# Reading one face of bS6: questions and answers on an antibody binder

## The chemical problem

Q: What does this target ask of a binder?

A: The target is small ribosomal subunit protein bS6, from Bacteria. The face considered here is a β-sheet surface edged by loops. Greasy and aromatic side chains (V7, L9, Y39, W43, Y60, F62, L89, I91) lie among charged ones (E5, E41, R46, R87). A binder must cover the first group without leaving the second unpaired.

Target sequence: MALFEHVLLLKQDLSSTDLSSELKNHEDTLKELHGNVVYKESWGLRNLAYPIKENKKAFYEFMNIEMPQENISQLNSKLNLNENVIRYLSIKVKSFGETPTLMNREKE

The binder is an antibody Fv. H: marks its heavy chain and L: its light chain; residues without a prefix belong to the target. Numbering is sequential along each chain.

Starting binder, heavy then light chain: VH: QVQLVQSGAEVKKPGASVKVSCKASGYTEGFNLINWVRQAPGQGLEWIGVILPALEEPWLDQKFKDRVTITVDKSTSTAYMELSSLRSEDTAVYYCARQRVQRYYFPYWGQGTLVTVSS VL: EIVLTQSPATLSLSPGERATLSCRASESVPEPPNGALNWFQQKPGQPPKLLIHAASKLASGVPSRFSGSGSGTDFTLTISSLEPEDFAVYFCQQLQPTTSTFGGGTKVEIK

Computed backbone of the complex, before any changes:
């Protein structure tokens, strides 16, 4: 089991219902790949430095995840096929940090 | 070993612009932010803003939002801070500092870049 | 924005003495996970060096003679027995998700 800081960028025009469904589907995919979400945090709808797939903004969804490192390529393959995910990033870590993160919008 | 190497000292006239670079090297855990901080001679520290290089989105202190642009070149692992419409009170050492998104402190600092604004 | 006021501006002491540095905030400084109060040391010609984060947590590689305390609006940095390398300027910092401010500093100098 490896630990990752993980971010999804999702299309700017998703409804709150669609966004919740995408996050649920993502969690189910992680479970299928023998992983799980340890913590999740919405960073909200944010501007992009440049348009991605014709989006000028994206919903940023941060997660602390654990999964077998050998399964990360399968996760990426599923994310690449998801039209609602315009970008994703995963960075392996030795331990998770403080939650909520410094990016948390709830305290604005 | 984490290192942040900044560009060299600059001398500018009032009204000009300056662009300071900050090249990051070495492993850092997790998503990282690059903060920009300045220190006028004999004065304290003043926070300018921050960028998350992986996502290329900056946040600026309100007093700088109209004059500062923070960007990144991911291919060279280099962040940039550009300050325009320079005034004499902008004379300072400009620092970059690295921060993990899940940590509330700056453990790694660049060496500083002296910007002198004089007529 | 939170204004940090450090006192005294200058502290003149001898090696072996105890140094007590104050940082007062204009409003309550959030604690992790919502923010932090940090302390830095700075020597001439050098960048700041992190000493204490989250008011009281010692940073990696920092000697145990340094300690921090306080919460809310009143914070203290203590150096239990001054060493020659401790004569420097010390800054407090508050850090929140979208903003940070620093105190004006306390210079610890040889008496």

Every structure and every change in binding here is computed by a model that scores predicted interfaces; nothing is measured. Each candidate is compared with the reference, the best design so far, which at first is the starting binder.

## 1. H:F31W with L:Q96D

Q: Tell me if H:F31W, in CDR-H1, together with L:Q96D, in CDR-L3, compromises binding.

A: Yes, predicted binding is compromised, and the reference stays as it was. The model finds no trustworthy placement on the target before or after the substitutions, so there are no contacts to explain the drop. Both tryptophan and phenylalanine are aromatic, while aspartate adds a negative charge; neither change can be blamed separately.

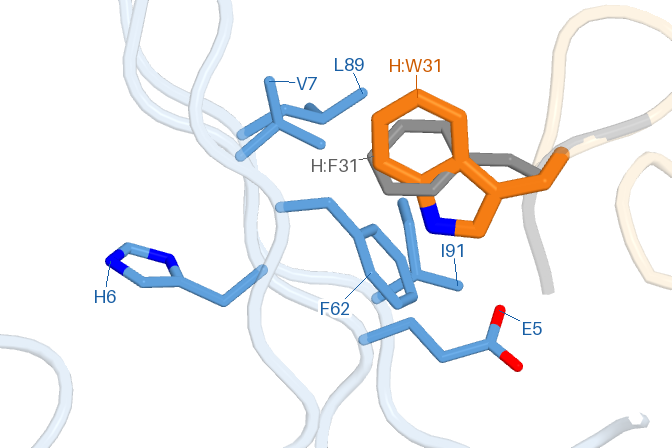
H:F31W, with the old side chain in gray, the new one in orange and target residues E5, H6, V7, F62, L89 and I91 in blue. In every panel, a dashed line is a polar contact in that particular model; the discussion ignores those that don't recur across predictions.

## 2. H:W59D with H:Q102L

Q: Assess whether the variant with H:W59D, in CDR-H2, and H:Q102L, in CDR-H3, is likely to gain or lose affinity for the target.

A: Likely to lose affinity, by the model's estimate; the reference is kept. Again no reliable pose exists on either side of the comparison. One substitution swaps a large aromatic for a small acid, the other a polar side chain for a greasy one. Their effects cannot be separated here.

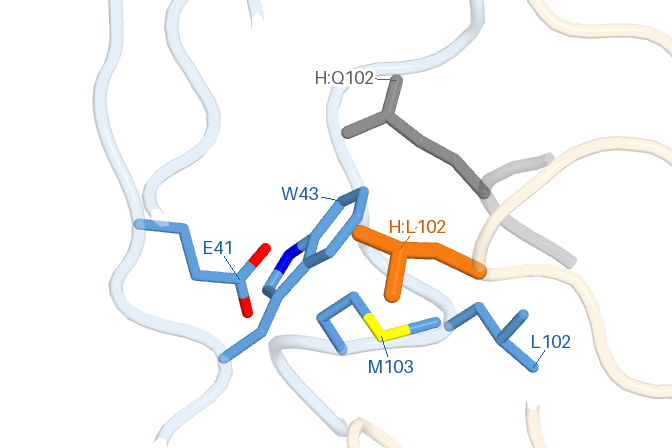
H:Q102L, with the old binder laid onto the new pose, near target residues E41, W43, L102 and M103.

## 3. H:Q102L with H:P107G

Q: How does H:Q102L look for binding when paired with H:P107G, also in CDR-H3?

A: Very promising: predicted binding improves by a large margin, and this candidate becomes the reference. A confident interface now appears, with H:L102 packed against Y39 and E41. Leucine plausibly suits the aromatic ring of Y39 better than polar glutamine does. H:G107 has no lasting contact with the target, though glycine may loosen the loop. The pair shares the credit.

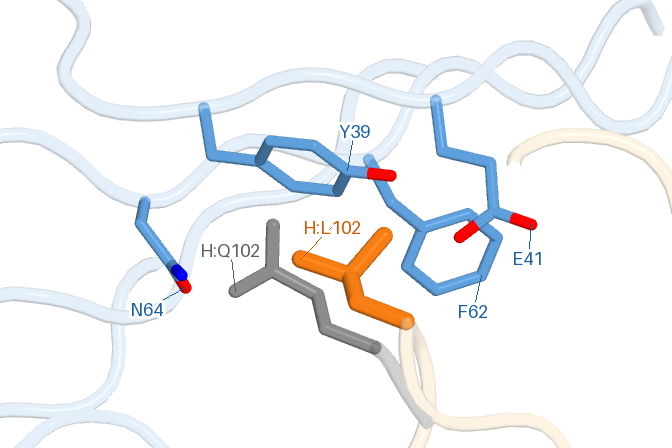
H:Q102L, with the old binder laid onto the new pose, near target residues Y39, E41, F62 and N64.

## 4. L:N34H

Q: Explain what L:N34H, in CDR-L1, does to the binding of the binder.

A: It enhances predicted binding, and the candidate becomes the reference. Neither asparagine nor histidine holds a stable contact with the target, so the contacts leave the gain unexplained.

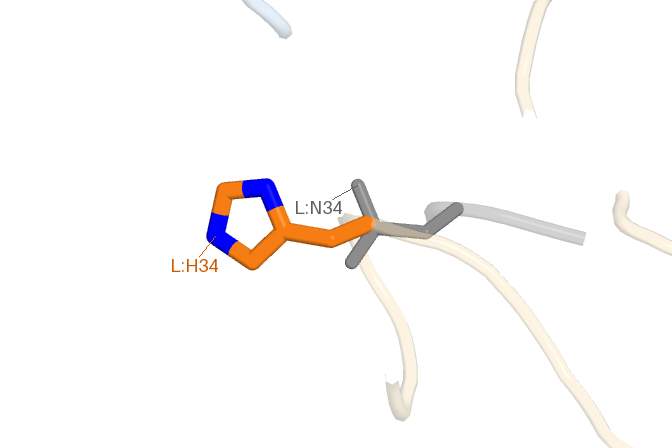
L:N34H, with no target residue close enough to be drawn.

## 5. H:Y27F

Q: Tell me if H:Y27F, in CDR-H1, compromises binding.

A: Yes, binding is predicted to be compromised, so the reference is unchanged. H:Y27 only grazes T99, P100 and T101, and phenylalanine loses even that. Nearby, H:E29 gives up its packing on V93 and its hydrogen bond to the backbone of K94, while H:R103 gains packing on E98. The missing hydroxyl, the only chemical difference, may matter to how this loop settles.

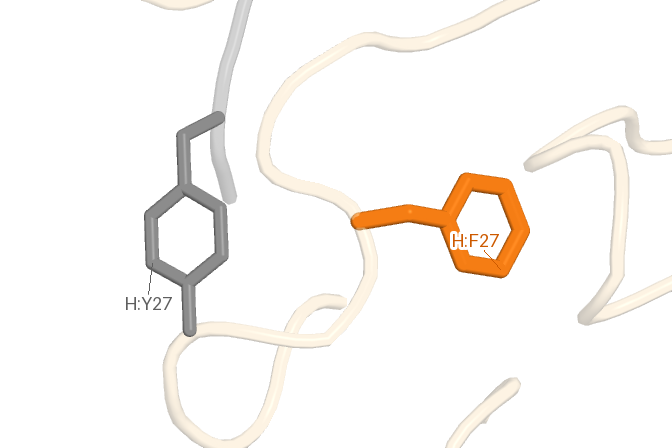
H:Y27F, with the old binder laid onto the new pose and no target residue close enough to be drawn.

## 6. H:Y27H with H:E29W

Q: Assess whether the H:Y27H and H:E29W variant, changed twice in CDR-H1, is likely to gain or lose affinity for the target.

A: Likely to lose affinity, and heavily, according to the model; the reference stands. H:H27 drops the light touches on T99, P100 and T101. H:W29 makes neither the V93 packing nor the hydrogen bond to the K94 backbone that glutamate supplies. H:R100 now packs on G97, which does not compensate. Tryptophan's bulk may fit poorly where a smaller acid sat, but the two changes came together.

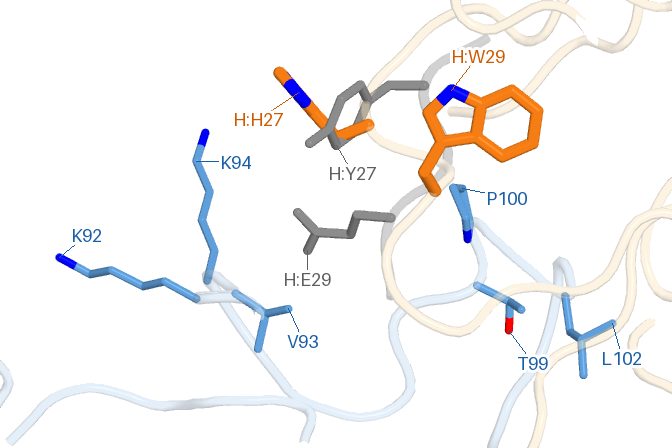
H:E29W and H:Y27H, near target residues K92, V93, K94, T99, P100 and L102.

## 7. H:R98L

Q: How does H:R98L, in CDR-H3, look for binding?

A: Unremarkable, with predicted binding about the same; the reference is retained. H:R98 forms a salt bridge with the target's E98, and leucine, having no charge, cannot. Elsewhere L:P32 begins to pack on P100. The lost ion pair therefore seems to contribute little overall, perhaps because that new packing offsets it.

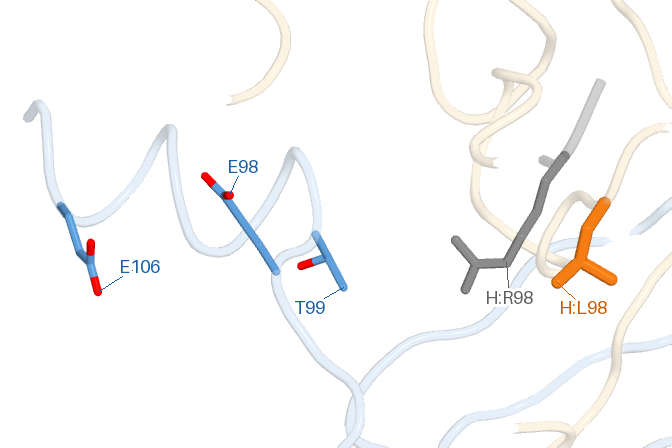
H:R98L, near target residues E98, T99 and E106.

## 8. H:E57Y

Q: Explain what H:E57Y, in CDR-H2, does to the binding of the binder.

A: It impairs predicted binding severely, and the reference carries on. H:E57 packs on L48, hydrogen-bonds to the backbone of A49 and forms a salt bridge with R87. With tyrosine, the model no longer commits to a pose. The change stands alone, so the loss belongs to it: a neutral ring cannot pair with R87's positive charge, a likely part of the cause.

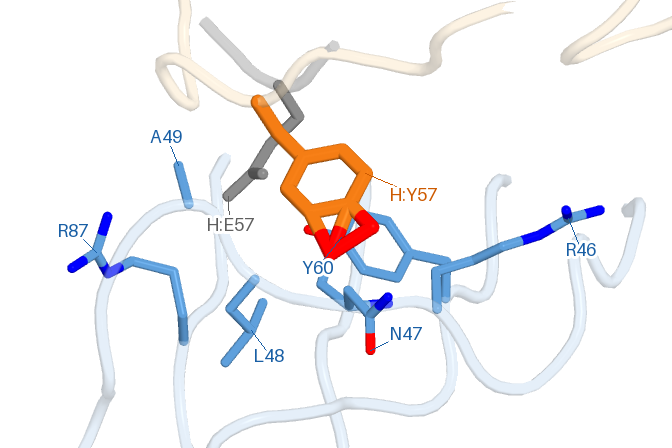
H:E57Y, near target residues R46, N47, L48, A49, Y60 and R87.

## 9. H:E29W with H:Y104N

Q: Tell me if H:E29W, in CDR-H1, combined with H:Y104N, in CDR-H3, compromises binding.

A: Yes, predicted binding is badly compromised, and the reference remains. H:E29 had packed on V93 and hydrogen-bonded to the K94 backbone; H:Y104 had packed on E41 and hydrogen-bonded to it. The candidate has no dependable pose in which to look for replacements. Asparagine is polar but much smaller than tyrosine, so it may reach less of E41. The two losses cannot be weighed separately.

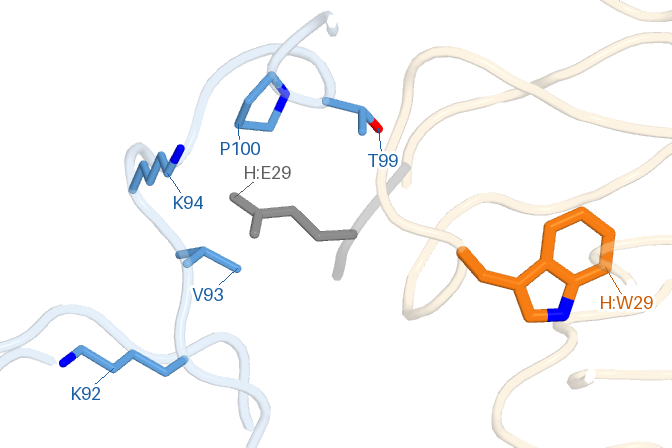
H:E29W, with the variant laid onto the earlier design's pose, near target residues K92, V93, K94, T99 and P100.

## 10. H:W59N with H:R100S

Q: Assess whether the variant with H:W59N, in CDR-H2, and H:R100S, in CDR-H3, is likely to gain or lose affinity for the target.

A: Likely to lose a great deal of affinity, the model suggests, so the reference holds. H:W59 packs on W43 and Y60 and hydrogen-bonds to the backbone of N47. H:R100 forms a salt bridge with E5 and hydrogen-bonds to the backbone of G97. After the swap the pose is no longer credible. Asparagine lacks the broad aromatic surface and serine the positive charge; either loss could hurt, and the shares are unknown.

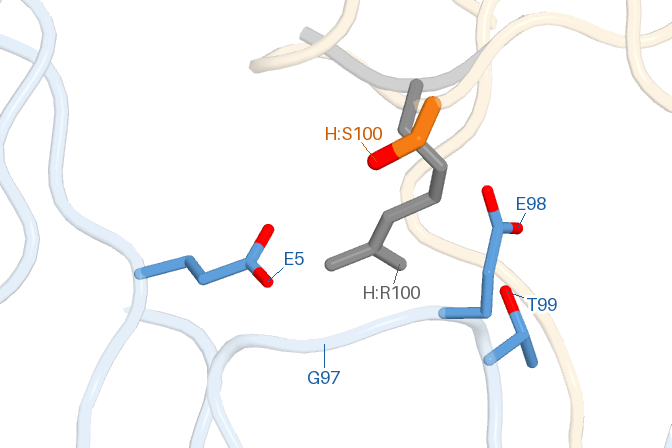
H:R100S, with the variant laid onto the earlier design's pose, near target residues E5, G97, E98 and T99.

## 11. H:Y27I with H:E56M

Q: How does H:Y27I, in CDR-H1, look for binding alongside H:E56M, in CDR-H2?

A: Poor; predicted binding deteriorates sharply and the reference is not replaced. Isoleucine loses the slight touches on T99, P100 and T101, whereas H:M56 keeps the same faint contact with A49 that glutamate had. The binder also shifts: H:E29 lets go of V93 and the K94 backbone, and the backbone of H:L55 loses its hydrogen bond to R87. Isoleucine lacks tyrosine's aromatic ring, which may unsettle the loop, but H:E56M could contribute.

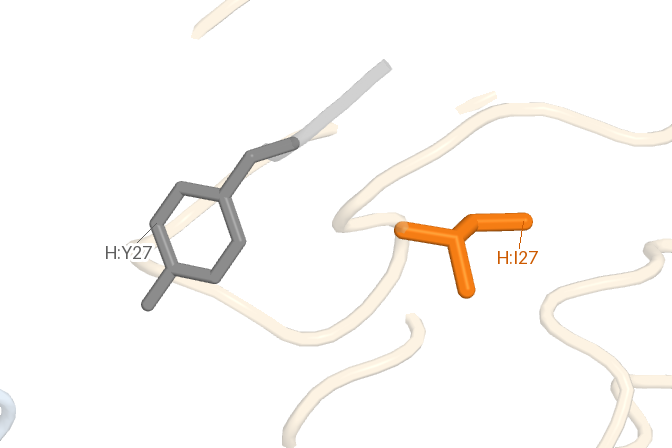
H:Y27I, with the old binder laid onto the new pose and no target residue close enough to be drawn.

## 12. L:P97Y

Q: Explain what L:P97Y, in CDR-L3, does to the binding of the binder.

A: It impairs predicted binding, and the reference is left in place. L:P97 packs on W43; tyrosine keeps that contact and adds packing on R46. The contact list looks richer, so it does not explain the decline. Tyrosine's greater size may carry a cost that the contacts do not show.

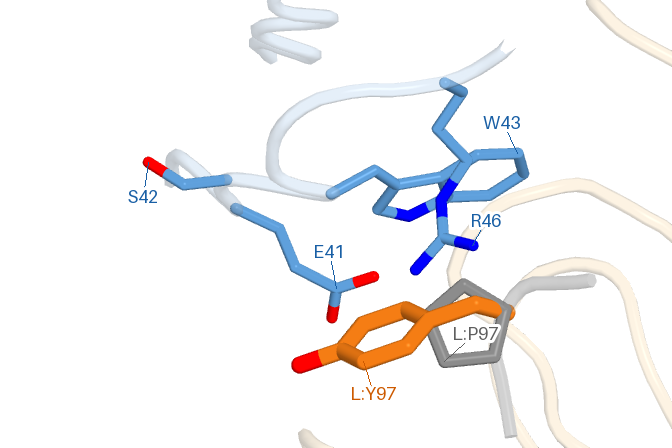
L:P97Y, near target residues E41, S42, W43 and R46.

## 13. H:R100F with H:Y105F

Q: Tell me if H:R100F together with H:Y105F, both in CDR-H3, compromises binding.

A: Yes, binding is predicted to be strongly compromised; the reference survives. H:R100 pairs with E5 and hydrogen-bonds to the G97 backbone, while H:Y105 merely brushes E98 and E108. The candidate yields no pose worth trusting. Phenylalanine has no charge to offer E5, a plausible reason for the fall, although H:Y105F was changed at the same time.

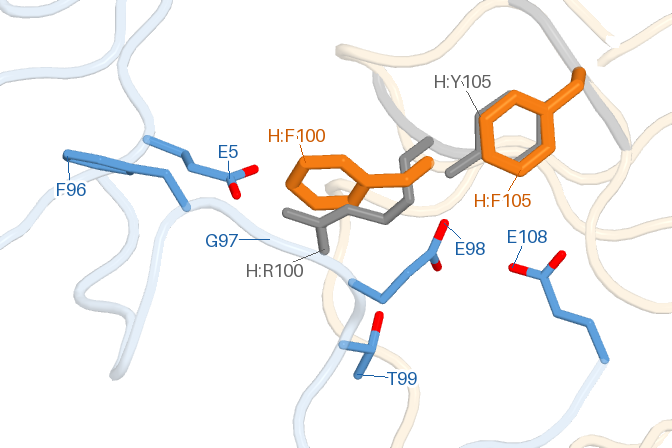
H:R100F and H:Y105F, with the variant laid onto the earlier design's pose, near target residues E5, F96, G97, E98, T99 and E108.

## 14. H:Y108R

Q: Assess whether the H:Y108R variant, changed in CDR-H3, is likely to gain or lose affinity for the target.

A: Likely to lose much affinity, by prediction, and the reference does not change. Neither tyrosine nor arginine holds the target directly at this position. Yet the pose moves: H:E29 loses V93 and the K94 backbone, and H:W59 loses its hydrogen bond to the N47 backbone. The effect seems indirect, perhaps because a charged side chain replaces an aromatic one within the binder.

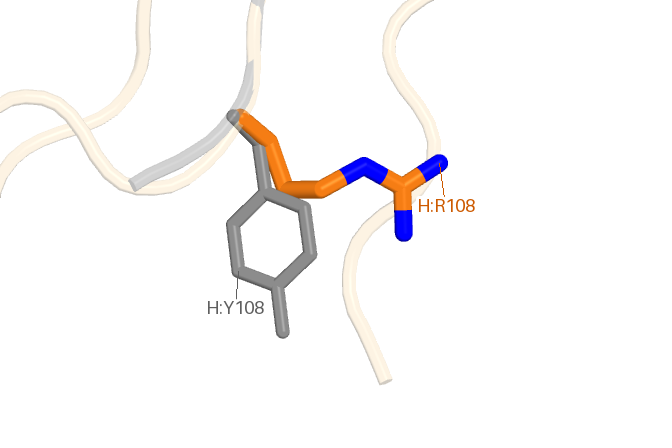
H:Y108R, with the old binder laid onto the new pose and no target residue close enough to be drawn.

## 15. H:F31M with L:P33S

Q: How does H:F31M, in CDR-H1, look for binding when L:P33S, in CDR-L1, comes with it?

A: Promising: predicted binding improves, and this candidate becomes the reference. H:M31 keeps the backbone hydrogen bond to E5 and the packing on E5, V7, F62, L89 and I91, giving up only H6. L:S33 loses faint touches on Y39 and E41. As the pose shifts, H:R100 gains a hydrogen bond to the S95 backbone and H:L102 packs on F62. Methionine is also greasy, which fits the retained packing, but the gain belongs to the pair.

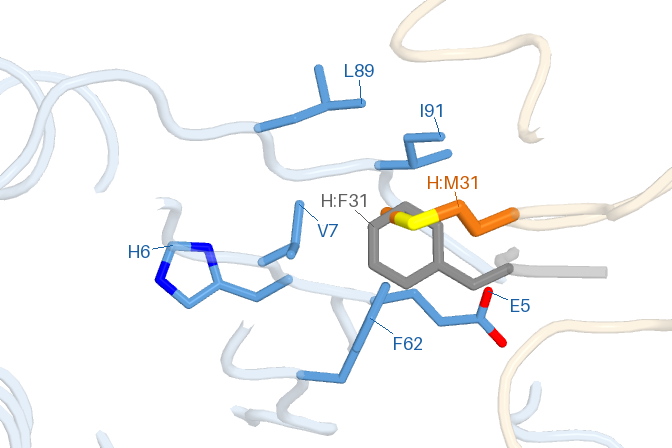
H:F31M, near target residues E5, H6, V7, F62, L89 and I91.

## 16. H:N32Y with H:L102G

Q: Explain what H:N32Y, in CDR-H1, and H:L102G, in CDR-H3, do to the binding of the binder.

A: They impair predicted binding severely, and the reference stays. H:L102 had packed on Y39, E41 and F62; H:G102 offers only a backbone-to-backbone hydrogen bond with E98. Position H:32 has no firm target contact either way. In the shifted pose H:M31 leaves E5 and F62, H:L52 leaves F62, and H:K74 comes near the like-charged R87. New packing by H:L55 on Y60 and H:V101 on T101 does not make up for this. Glycine has no side chain to cover the greasy patch, a likely factor, though H:N32Y is not cleared.

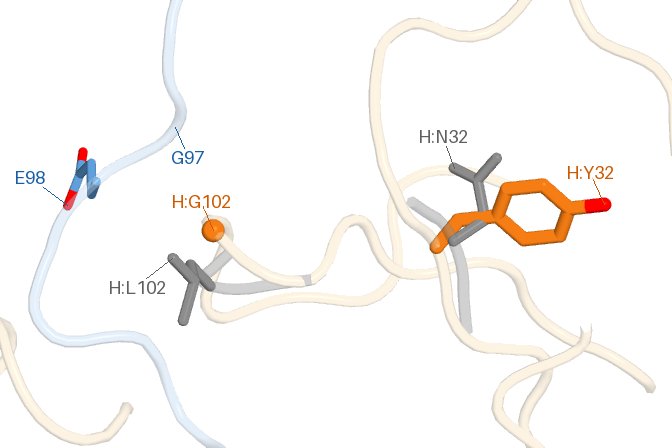
H:L102G and H:N32Y, with the old binder laid onto the new pose, near target residues G97 and E98.

## The design that stands at the end

Q: Which design is the overall best?

A: It is the candidate with H:F31M and L:P33S, which also carries H:Q102L, H:P107G and L:N34H. It is predicted to bind far better than the starting binder, through an interface the model is confident about.

Final binder, heavy then light chain: VH: QVQLVQSGAEVKKPGASVKVSCKASGYTEGMNLINWVRQAPGQGLEWIGVILPALEEPWLDQKFKDRVTITVDKSTSTAYMELSSLRSEDTAVYYCARQRVLRYYFGYWGQGTLVTVSS VL: EIVLTQSPATLSLSPGERATLSCRASESVPEPSHGALNWFQQKPGQPPKLLIHAASKLASGVPSRFSGSGSGTDFTLTISSLEPEDFAVYFCQQLQPTTSTFGGGTKVEIK

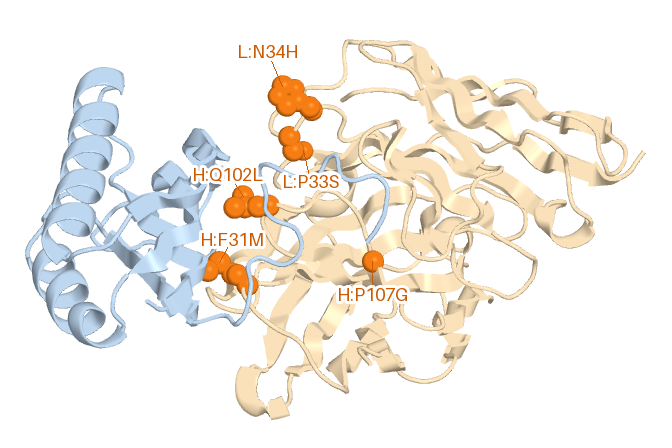
The whole final complex, with the target in pale blue, the binder in pale orange and the side chains that differ from the start as orange spheres.

## What this target wants

Q: Which positions carry the interface, and what should a designer put there?

A: The predictions favor greasy side chains over the sheet. H:31 accepts phenylalanine or methionine against V7, F62, L89 and I91, and leucine at H:102 covers Y39 and F62. H:L52 and H:L55 add to this cover. At H:59, tryptophan meets W43 and Y60; aspartate and asparagine both fare worse there, though always beside another change.

Charges need partners. Glutamate at H:57 answers R87, and its replacement by tyrosine is the clearest single loss. Arginine at H:100 answers E5; serine and phenylalanine both coincide with large losses, again in company. H:Y104 serves E41. Not every ion pair matters equally, since H:R98 can become leucine at little predicted cost.

The predictions also favor keeping tyrosine at H:27 and H:108, where few or no direct contacts hint at the penalty for change, and glutamate at H:29, where tryptophan appears only in failing pairs. At L:97, compact proline is preferred to tyrosine despite the latter's extra contact. Best avoided, then, are small or polar replacements over the aromatic patch, neutral ones opposite R87 and probably E5, and the assumption that more contacts always bring stronger predicted binding.